Q: Which surface of the target does the binder cover? The target is a DUF2480 family protein from Chlorobiales, possibly one domain of it, and the binder is a nanobody.

Target sequence: MDNKALMEFDIQDFLWNGILKESVFREKLEAHNWSQYDGRKVIVKGCGSTPIPTWAYMIVTGYLVQHADKVMYGEACAAVPIFRRAKDTIAADPAENTL

Starting nanobody: QVQLQESGGGLVQAGGSLRLSCAASERALSNVVVGWFRQGPGKEREFAAAIVWDDGSTYYADSVKGRFTISRDNDKNTVYLQMNSLKPDDTAVYYCAAMVPTEGSGSGGGELSFYWGQGTQVTVSS

Predicted complex (target, then binder):
Amino acid sequence: MDNKALMEFDIQDFLWNGILKESVFREKLEAHNWSQYDGRKVIVKGCGSTPIPTWAYMIVTGYLVQHADKVMYGEACAAVPIFRRAKDTIAADPAENTL
Amino acid sequence: QVQLQESGGGLVQAGGSLRLSCAASERALSNVVVGWFRQGPGKEREFAAAIVWDDGSTYYADSVKGRFTISRDNDKNTVYLQMNSLKPDDTAVYYCAAMVPTEGSGSGGGELSFYWGQGTQVTVSS
Repeated sequence: MDNKALMEFDIQDFLWNGILKESVFREKLEAHNWSQYDGRKVIVKGCGSTPIPTWAYMIVTGYLVQHADKVMYGEACAAVPIFRRAKDTIAADPAENTL
Repeated sequence: QVQLQESGGGLVQAGGSLRLSCAASERALSNVVVGWFRQGPGKEREFAAAIVWDDGSTYYADSVKGRFTISRDNDKNTVYLQMNSLKPDDTAVYYCAAMVPTEGSGSGGGELSFYWGQGTQVTVSS
């Protein structure tokens, strides 16, 4: 694999019995292998039968920005960039990753 | 578009305190989560604290629990980070961030917009 393929992170996979239980969610996140995202582009998804609150997305983003080169939110075809790692202090991508 | 402006950074002695502010230049923060991230020299950007605007629920990274307190002022559309018992390892650029959900009006539920501030430098000397 060219390991440049977009990786997905689906928050729905971290629920307990279809419920977002904060203590279980945090425990599963702490145990997750975040190093798999080193140098990768990651899209964060949360659409499903259980509504995912915004704070869950922010906590997940907090883990991913320590590893991934790019973090996006949404479905693959409409993903919105929310973080891009700077390389040698030069801005990496245009428009879609602006502040 | 939400624009975020941090302020309150500066030089402080170890053991000291600072209060950072993050003012939103736009409208209401209903349904918004506002947080603080930080990036120390040669380190990756990391989550520090977040507050759910509507109900005041707060979340902290383990490295700052008990020392930092995030809060909000509804009248000023401003989030604060009170940083106490500062250590040299807290030296970083502190970024305010806002995650703004689109409430399912329009193309569907679950859409988010994410905004970063420009950052404010905090330097803790020994």

A: It covers a largely helical patch of the target, including T54, W55, Y57, M58, I59, T61, G62 and Q66, along with the strand residues Y73 and I82. At the edge, target R85 forms a salt bridge with binder E44. Numbering is sequential along each chain and follows no antibody scheme. All structures and outcomes here are computed, and none comes from an assay.

Q: Trial 1 edits the binder's CDR3, F to L at position 114. The phenylalanine rests against target T61 and I82. What happens?

A: The edit is predicted to be harmful, and the starting design remains the running best. No reliable pose emerges. Leucine is smaller than the ring and may fill this space less well.

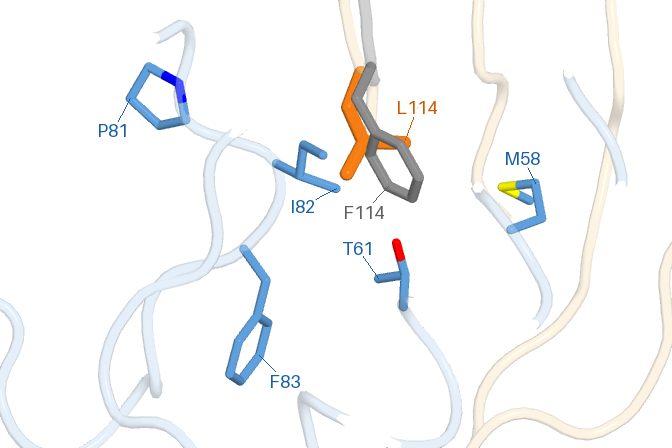
F to L at position 114 near target T61 and I82, with the old side chain gray, the new one orange and target residues blue. In every panel, a dashed line is a polar contact in that particular model; the discussion ignores those that don't recur across predictions.

Q: Trial 2 combines V to I at position 33, M to V at position 99 and F to L at position 114. In CDR1, V33 contacts target T54, W55 and M58. In CDR3, M99 contacts target T54, Y57 and M58, and F114 is as before.

A: Predicted affinity falls sharply. The binder cannot be placed with confidence, and with three packing residues altered together, the loss cannot be assigned to one.

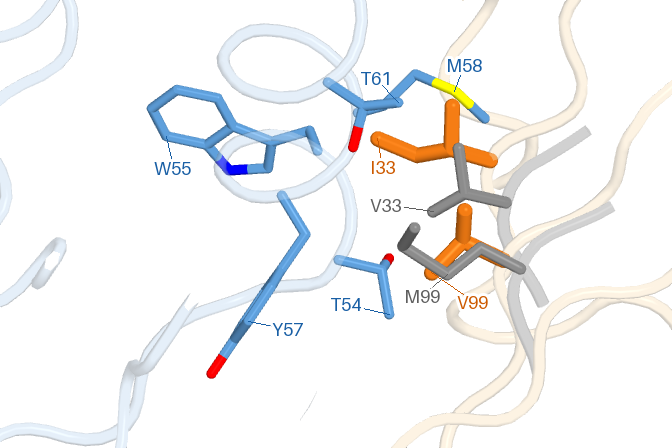
V to I at position 33 and M to V at position 99, with target T54, W55, Y57 and M58.

Q: Trial 3 makes G to Y at position 35, P to Y at position 101 and G to L at position 110. The old residues only graze target M58, T54 and Y73, respectively. How does it fare?

A: It is a much poorer predicted binder, with no dependable pose. All three edits add bulk, and a light contact need not mean there is room to grow. Replacing glycine or proline may also change the backbone's shape.

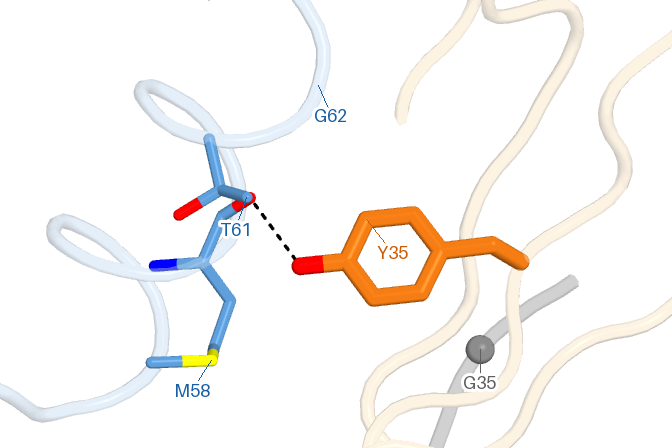
G to Y at position 35, with target M58, T61 and G62.

Q: Trial 4 is V to T at position 33, where valine lies against target T54, W55 and M58.

A: This is expected to help, and it becomes the running best. Threonine keeps that packing and adds hydrogen bonds to target T54 and the backbone of W55, while its own backbone also bonds to T54. The pose shifts: binder N31 forms a backbone hydrogen bond with target T54, binder F37 reaches T61, and binder M99 trades M58 for Y73. Threonine has nearly valine's shape, so its hydroxyl probably finds polar partners without needing extra space.

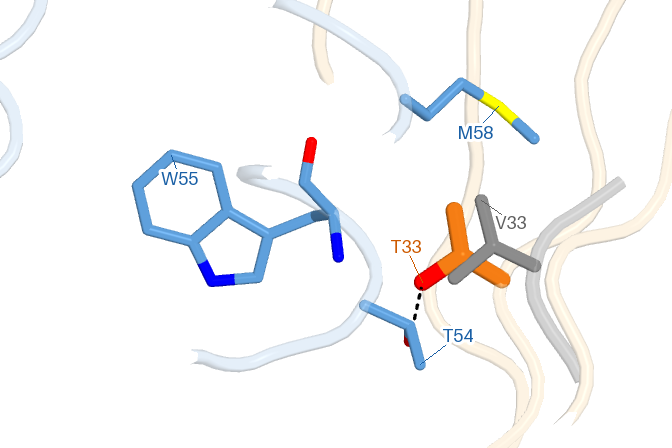
V to T at position 33, with target T54, W55 and M58.

Q: Trial 5 tries T to L at position 33, M to L at position 99 and F to M at position 114. T33 makes those hydrogen bonds, M99 touches target T54, Y57 and Y73, and F114 now touches target M58, T61, Y73 and I82.

A: The set is predicted to destabilize the complex greatly, and the pose is uncertain. Losing the hydroxyl at position 33 is a plausible cause, though the other edits may contribute.

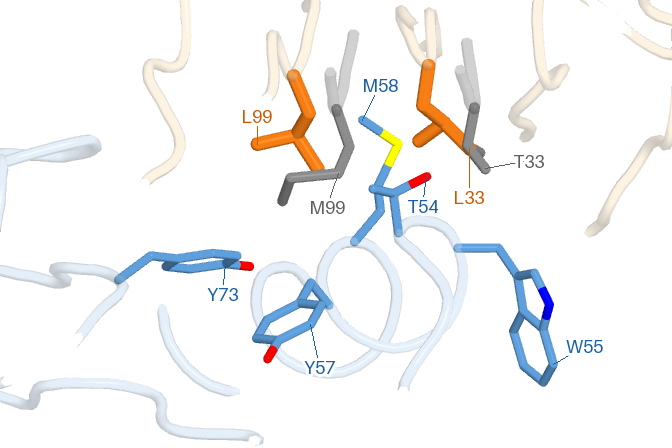
T to L at position 33 and M to L at position 99, with target T54, W55, M58 and Y73.

Q: What about trial 6, with T to I at position 33, A to W at position 97 and F to W at position 114? T33 and F114 have the same contacts, and A97 in CDR3 just brushes target M58.

A: These edits are expected to hurt badly, and no trustworthy pose results. Two tryptophans may crowd the interface, while isoleucine cannot supply threonine's side-chain hydrogen bonds.

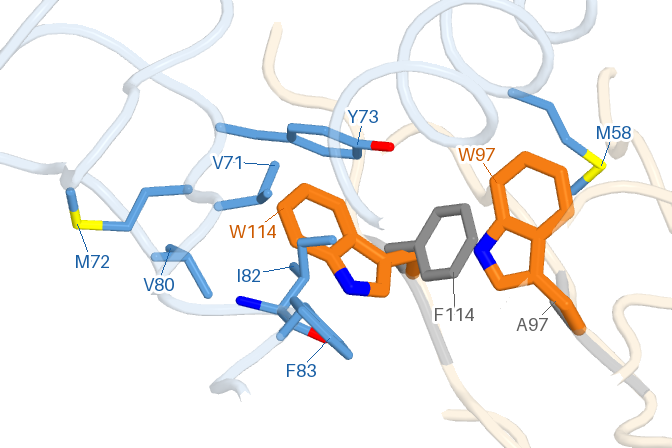
F to W at position 114 and A to W at position 97, laid onto the earlier design's pose, with target M58, Y73 and I82.

Q: Trial 7 brings Y to F at position 59, P to S at position 101 and F to L at position 114. Binder Y59, in CDR2, sits against target E22, W55 and I59. P101 now packs against target T54, and F114 against target M58, T61, Y73 and I82.

A: Predicted affinity rises, and all three edits are carried forward in the running best. F59 keeps the tyrosine's packing partners, S101 only skims target T54, and L114 retains just I82. As the pose shifts, binder M99 regains target M58 and binder F37 loses T61.

The contacts do not explain the gain, and no single edit can take credit. Leucine at position 114 is predicted to be harmful alone in the starting design, so its effect may depend on its surroundings, or the other edits may outweigh it.

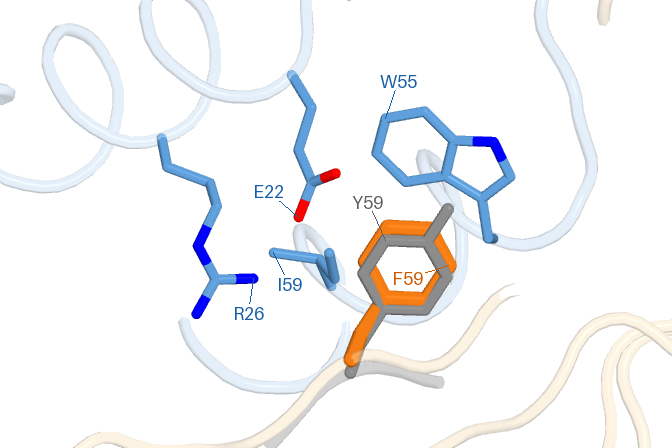
Y to F at position 59, with target E22, R26, W55 and I59.

Q: Trial 8 takes T to L at position 33 alone. Threonine still hydrogen-bonds to target T54 and W55 and packs against both, as well as M58.

A: The edit is predicted to be very harmful, leaving no convincing pose. Here the loss belongs to this one position. Leucine is larger and has no hydroxyl, so it probably spoils both the fit and the hydrogen bonding.

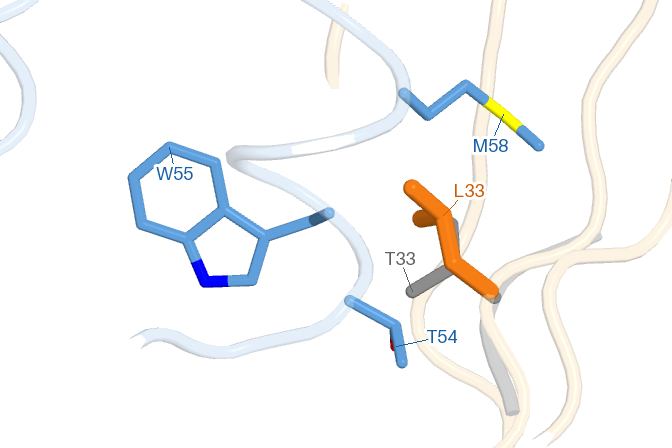
T to L at position 33, laid onto the earlier design's pose, with target T54, W55 and M58.

Q: Trial 9 is A to I at position 50 in CDR2, where alanine lightly touches target M58. What is the result?

A: Predicted affinity falls steeply. Isoleucine does pack against target M58, but the pose moves. Binder F47 loses its own contact with M58, and binder T33 loses its backbone hydrogen bond to target T54. The added bulk seems to make one contact at the expense of more useful ones.

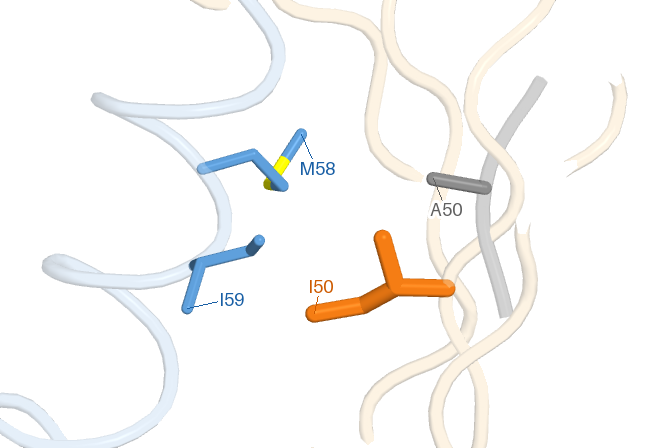
A to I at position 50, with target M58 and I59.

Q: Trial 10 makes A to G at position 97, another alanine at the fringe of target M58.

A: This is expected to hurt. Glycine remains in faint contact with M58, so the contacts offer little explanation. Removing the methyl group may leave a small gap or loosen the base of CDR3.

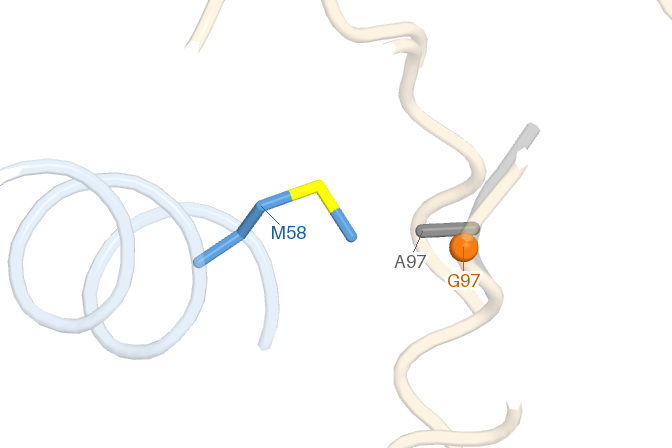
A to G at position 97, with target M58.

Q: Trial 11 has F to M at position 59, V to A at position 100 and G to L at position 110. F59 lies against target E22, W55 and I59, V100 grazes target T54, and G110 has no stable partner.

A: The variant is a poorer predicted binder. M59 keeps the same partners, A100 still grazes T54, and L110 brushes target I52. The pose shifts, and binder F47 loses target M58. A flat ring may suit target W55 better than flexible methionine, but this trial cannot separate the edits.

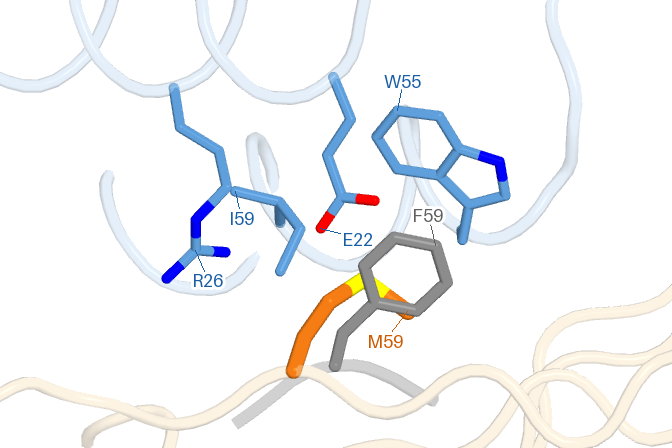
F to M at position 59, with target E22, W55 and I59.

Q: Trial 12 joins T to I at position 33, M to V at position 99 and G to P at position 110. T33 is bonded to target T54 and W55, M99 touches target T54, Y57, M58 and Y73, and G110 makes no lasting contact.

A: Together they are predicted to destabilize the complex severely, with no clear pose. The missing hydroxyl is again a suspect, and proline may constrain CDR3. The effect of valine itself cannot be read from this combination.

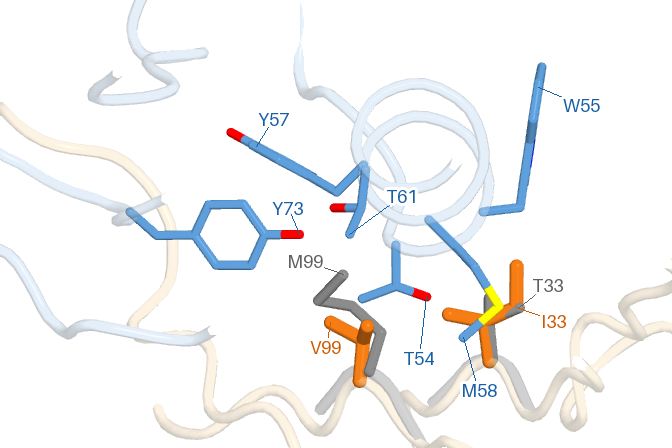
T to I at position 33 and M to V at position 99, laid onto the earlier design's pose, with target T54, W55, M58 and Y73.

Q: Trial 13 uses T to L at position 33, F to Y at position 59 and L to M at position 114. T33 and F59 have their usual partners around target W55, and L114 touches target I82.

A: It is a far poorer predicted binder, without a settled pose. Leucine at position 33 does this alone in trial 8, so it could account for the whole loss.

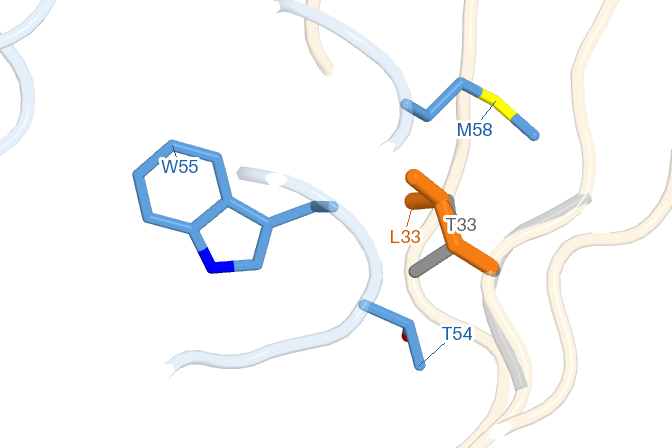
T to L at position 33, laid onto the earlier design's pose, with target T54, W55 and M58.

Q: Trial 14 is T to N at position 33, S to Y at position 101 and S to N at position 107. T33 bonds to target T54 and W55, while the two CDR3 serines skim target T54 and C47, respectively. How does that go?

A: Predicted affinity falls a long way, and the binder's placement is unreliable. Asparagine can hydrogen-bond, but its shape and reach differ from threonine's, so polarity alone may not suffice. The bulky tyrosine could also be responsible.

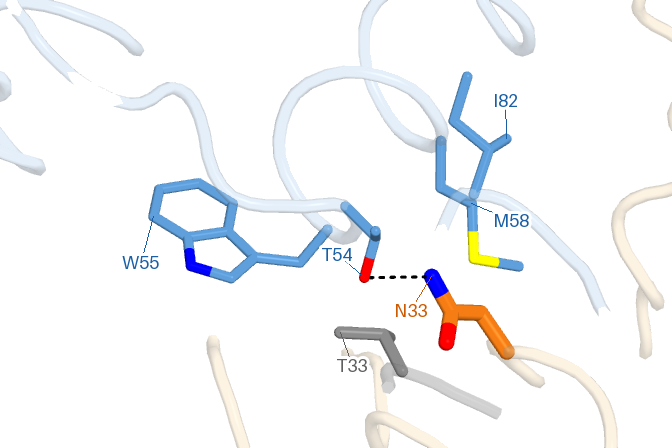
T to N at position 33, with target T54, W55 and M58.

Q: Trial 15 is M to V at position 99 by itself. Methionine contacts target T54, Y57, M58 and Y73.

A: The edit is predicted to be helpful and joins the running best. Valine gives up Y57 but keeps the others. Binder R45 gains a backbone hydrogen bond to target Q66, and binder L114 reaches target T61 and Y73. A compact hydrophobic side chain probably lets the neighboring surfaces settle closer. This suggests that the accompanying edits, perhaps the shared isoleucine at position 33, drive the losses in trials 2 and 12.

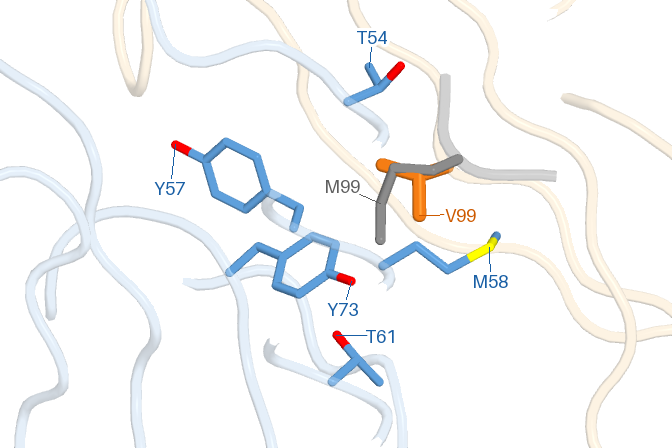
M to V at position 99, with target T54, Y57, M58 and Y73.

Q: Trial 16 makes V to H at position 99, where valine nestles against target T54, M58 and Y73.

A: This is expected to hurt considerably. Histidine keeps T54 and Y73 and reaches Y57, but loses M58. Binder R45 loses its bond to target Q66, binder F47 loses target I59, and binder L114 loses target T61. The larger, polar ring likely disrupts the close fit that valine allows.

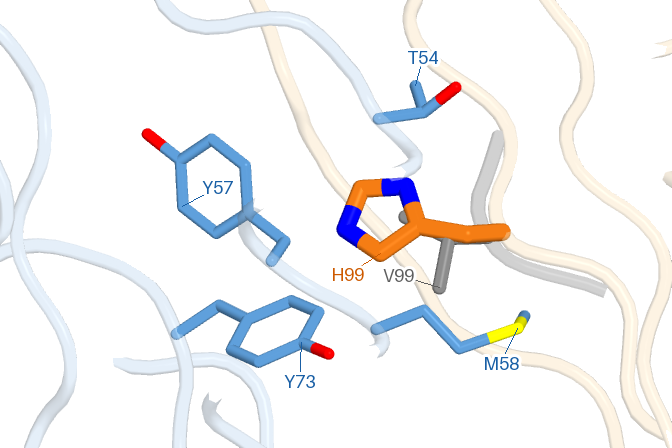
V to H at position 99, with target T54, Y57, M58 and Y73.

Q: Which design is best overall?

A: The one from trial 15. It carries V to T at position 33, Y to F at position 59, M to V at position 99, P to S at position 101 and F to L at position 114. It is a far better predicted binder than the start, although confidence in its interface is only moderate.

Final nanobody: QVQLQESGGGLVQAGGSLRLSCAASERALSNVTVGWFRQGPGKEREFAAAIVWDDGSTFYADSVKGRFTISRDNDKNTVYLQMNSLKPDDTAVYYCAAVVSTEGSGSGGGELSLYWGQGTQVTVSS

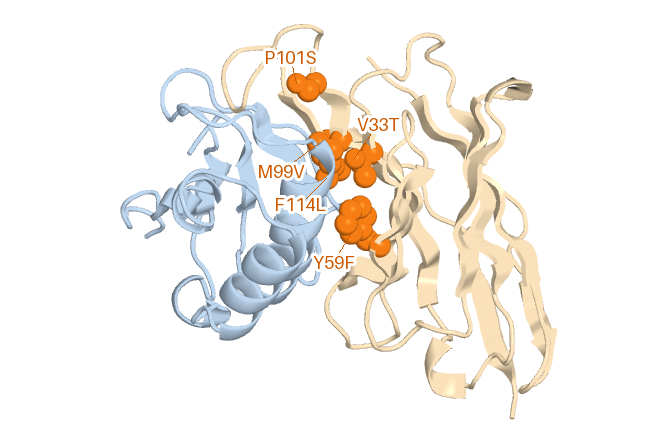
The whole final complex, with the target pale blue, the binder pale orange and the side chains that differ from the start as orange spheres.

Q: What does this target want from a binder?

A: The predictions favor threonine at binder position 33, small enough to fit and able to hydrogen-bond to target T54 and W55. At position 99 they favor compact, hydrophobic valine against target T54, M58 and Y73. Phenylalanine at position 59, serine at 101 and leucine at 114 are favored as a set, with the ring against target W55 and the leucine against T61, Y73 and I82.

The modelled interface also rests on positions never edited. Binder F37 and F47 cover target M58, binder V52 meets W55, and binder L112 lies against Y57 and Y73. Around this packing, binder E44 pairs with target R85, binder R45 bonds to Q66, and binder W116 bonds to the backbone of I82. Binder D62 sits near the like-charged target E30, a possible weakness left untested.

The predictions argue against leucine at position 33, and every other variant that replaces the threonine is also expected to hurt. They disfavor histidine at 99, isoleucine at 50 and glycine at 97. Bulky residues at 35, 97 and 101 appear only in combinations predicted to be harmful, so the safer choice there is to keep side chains small.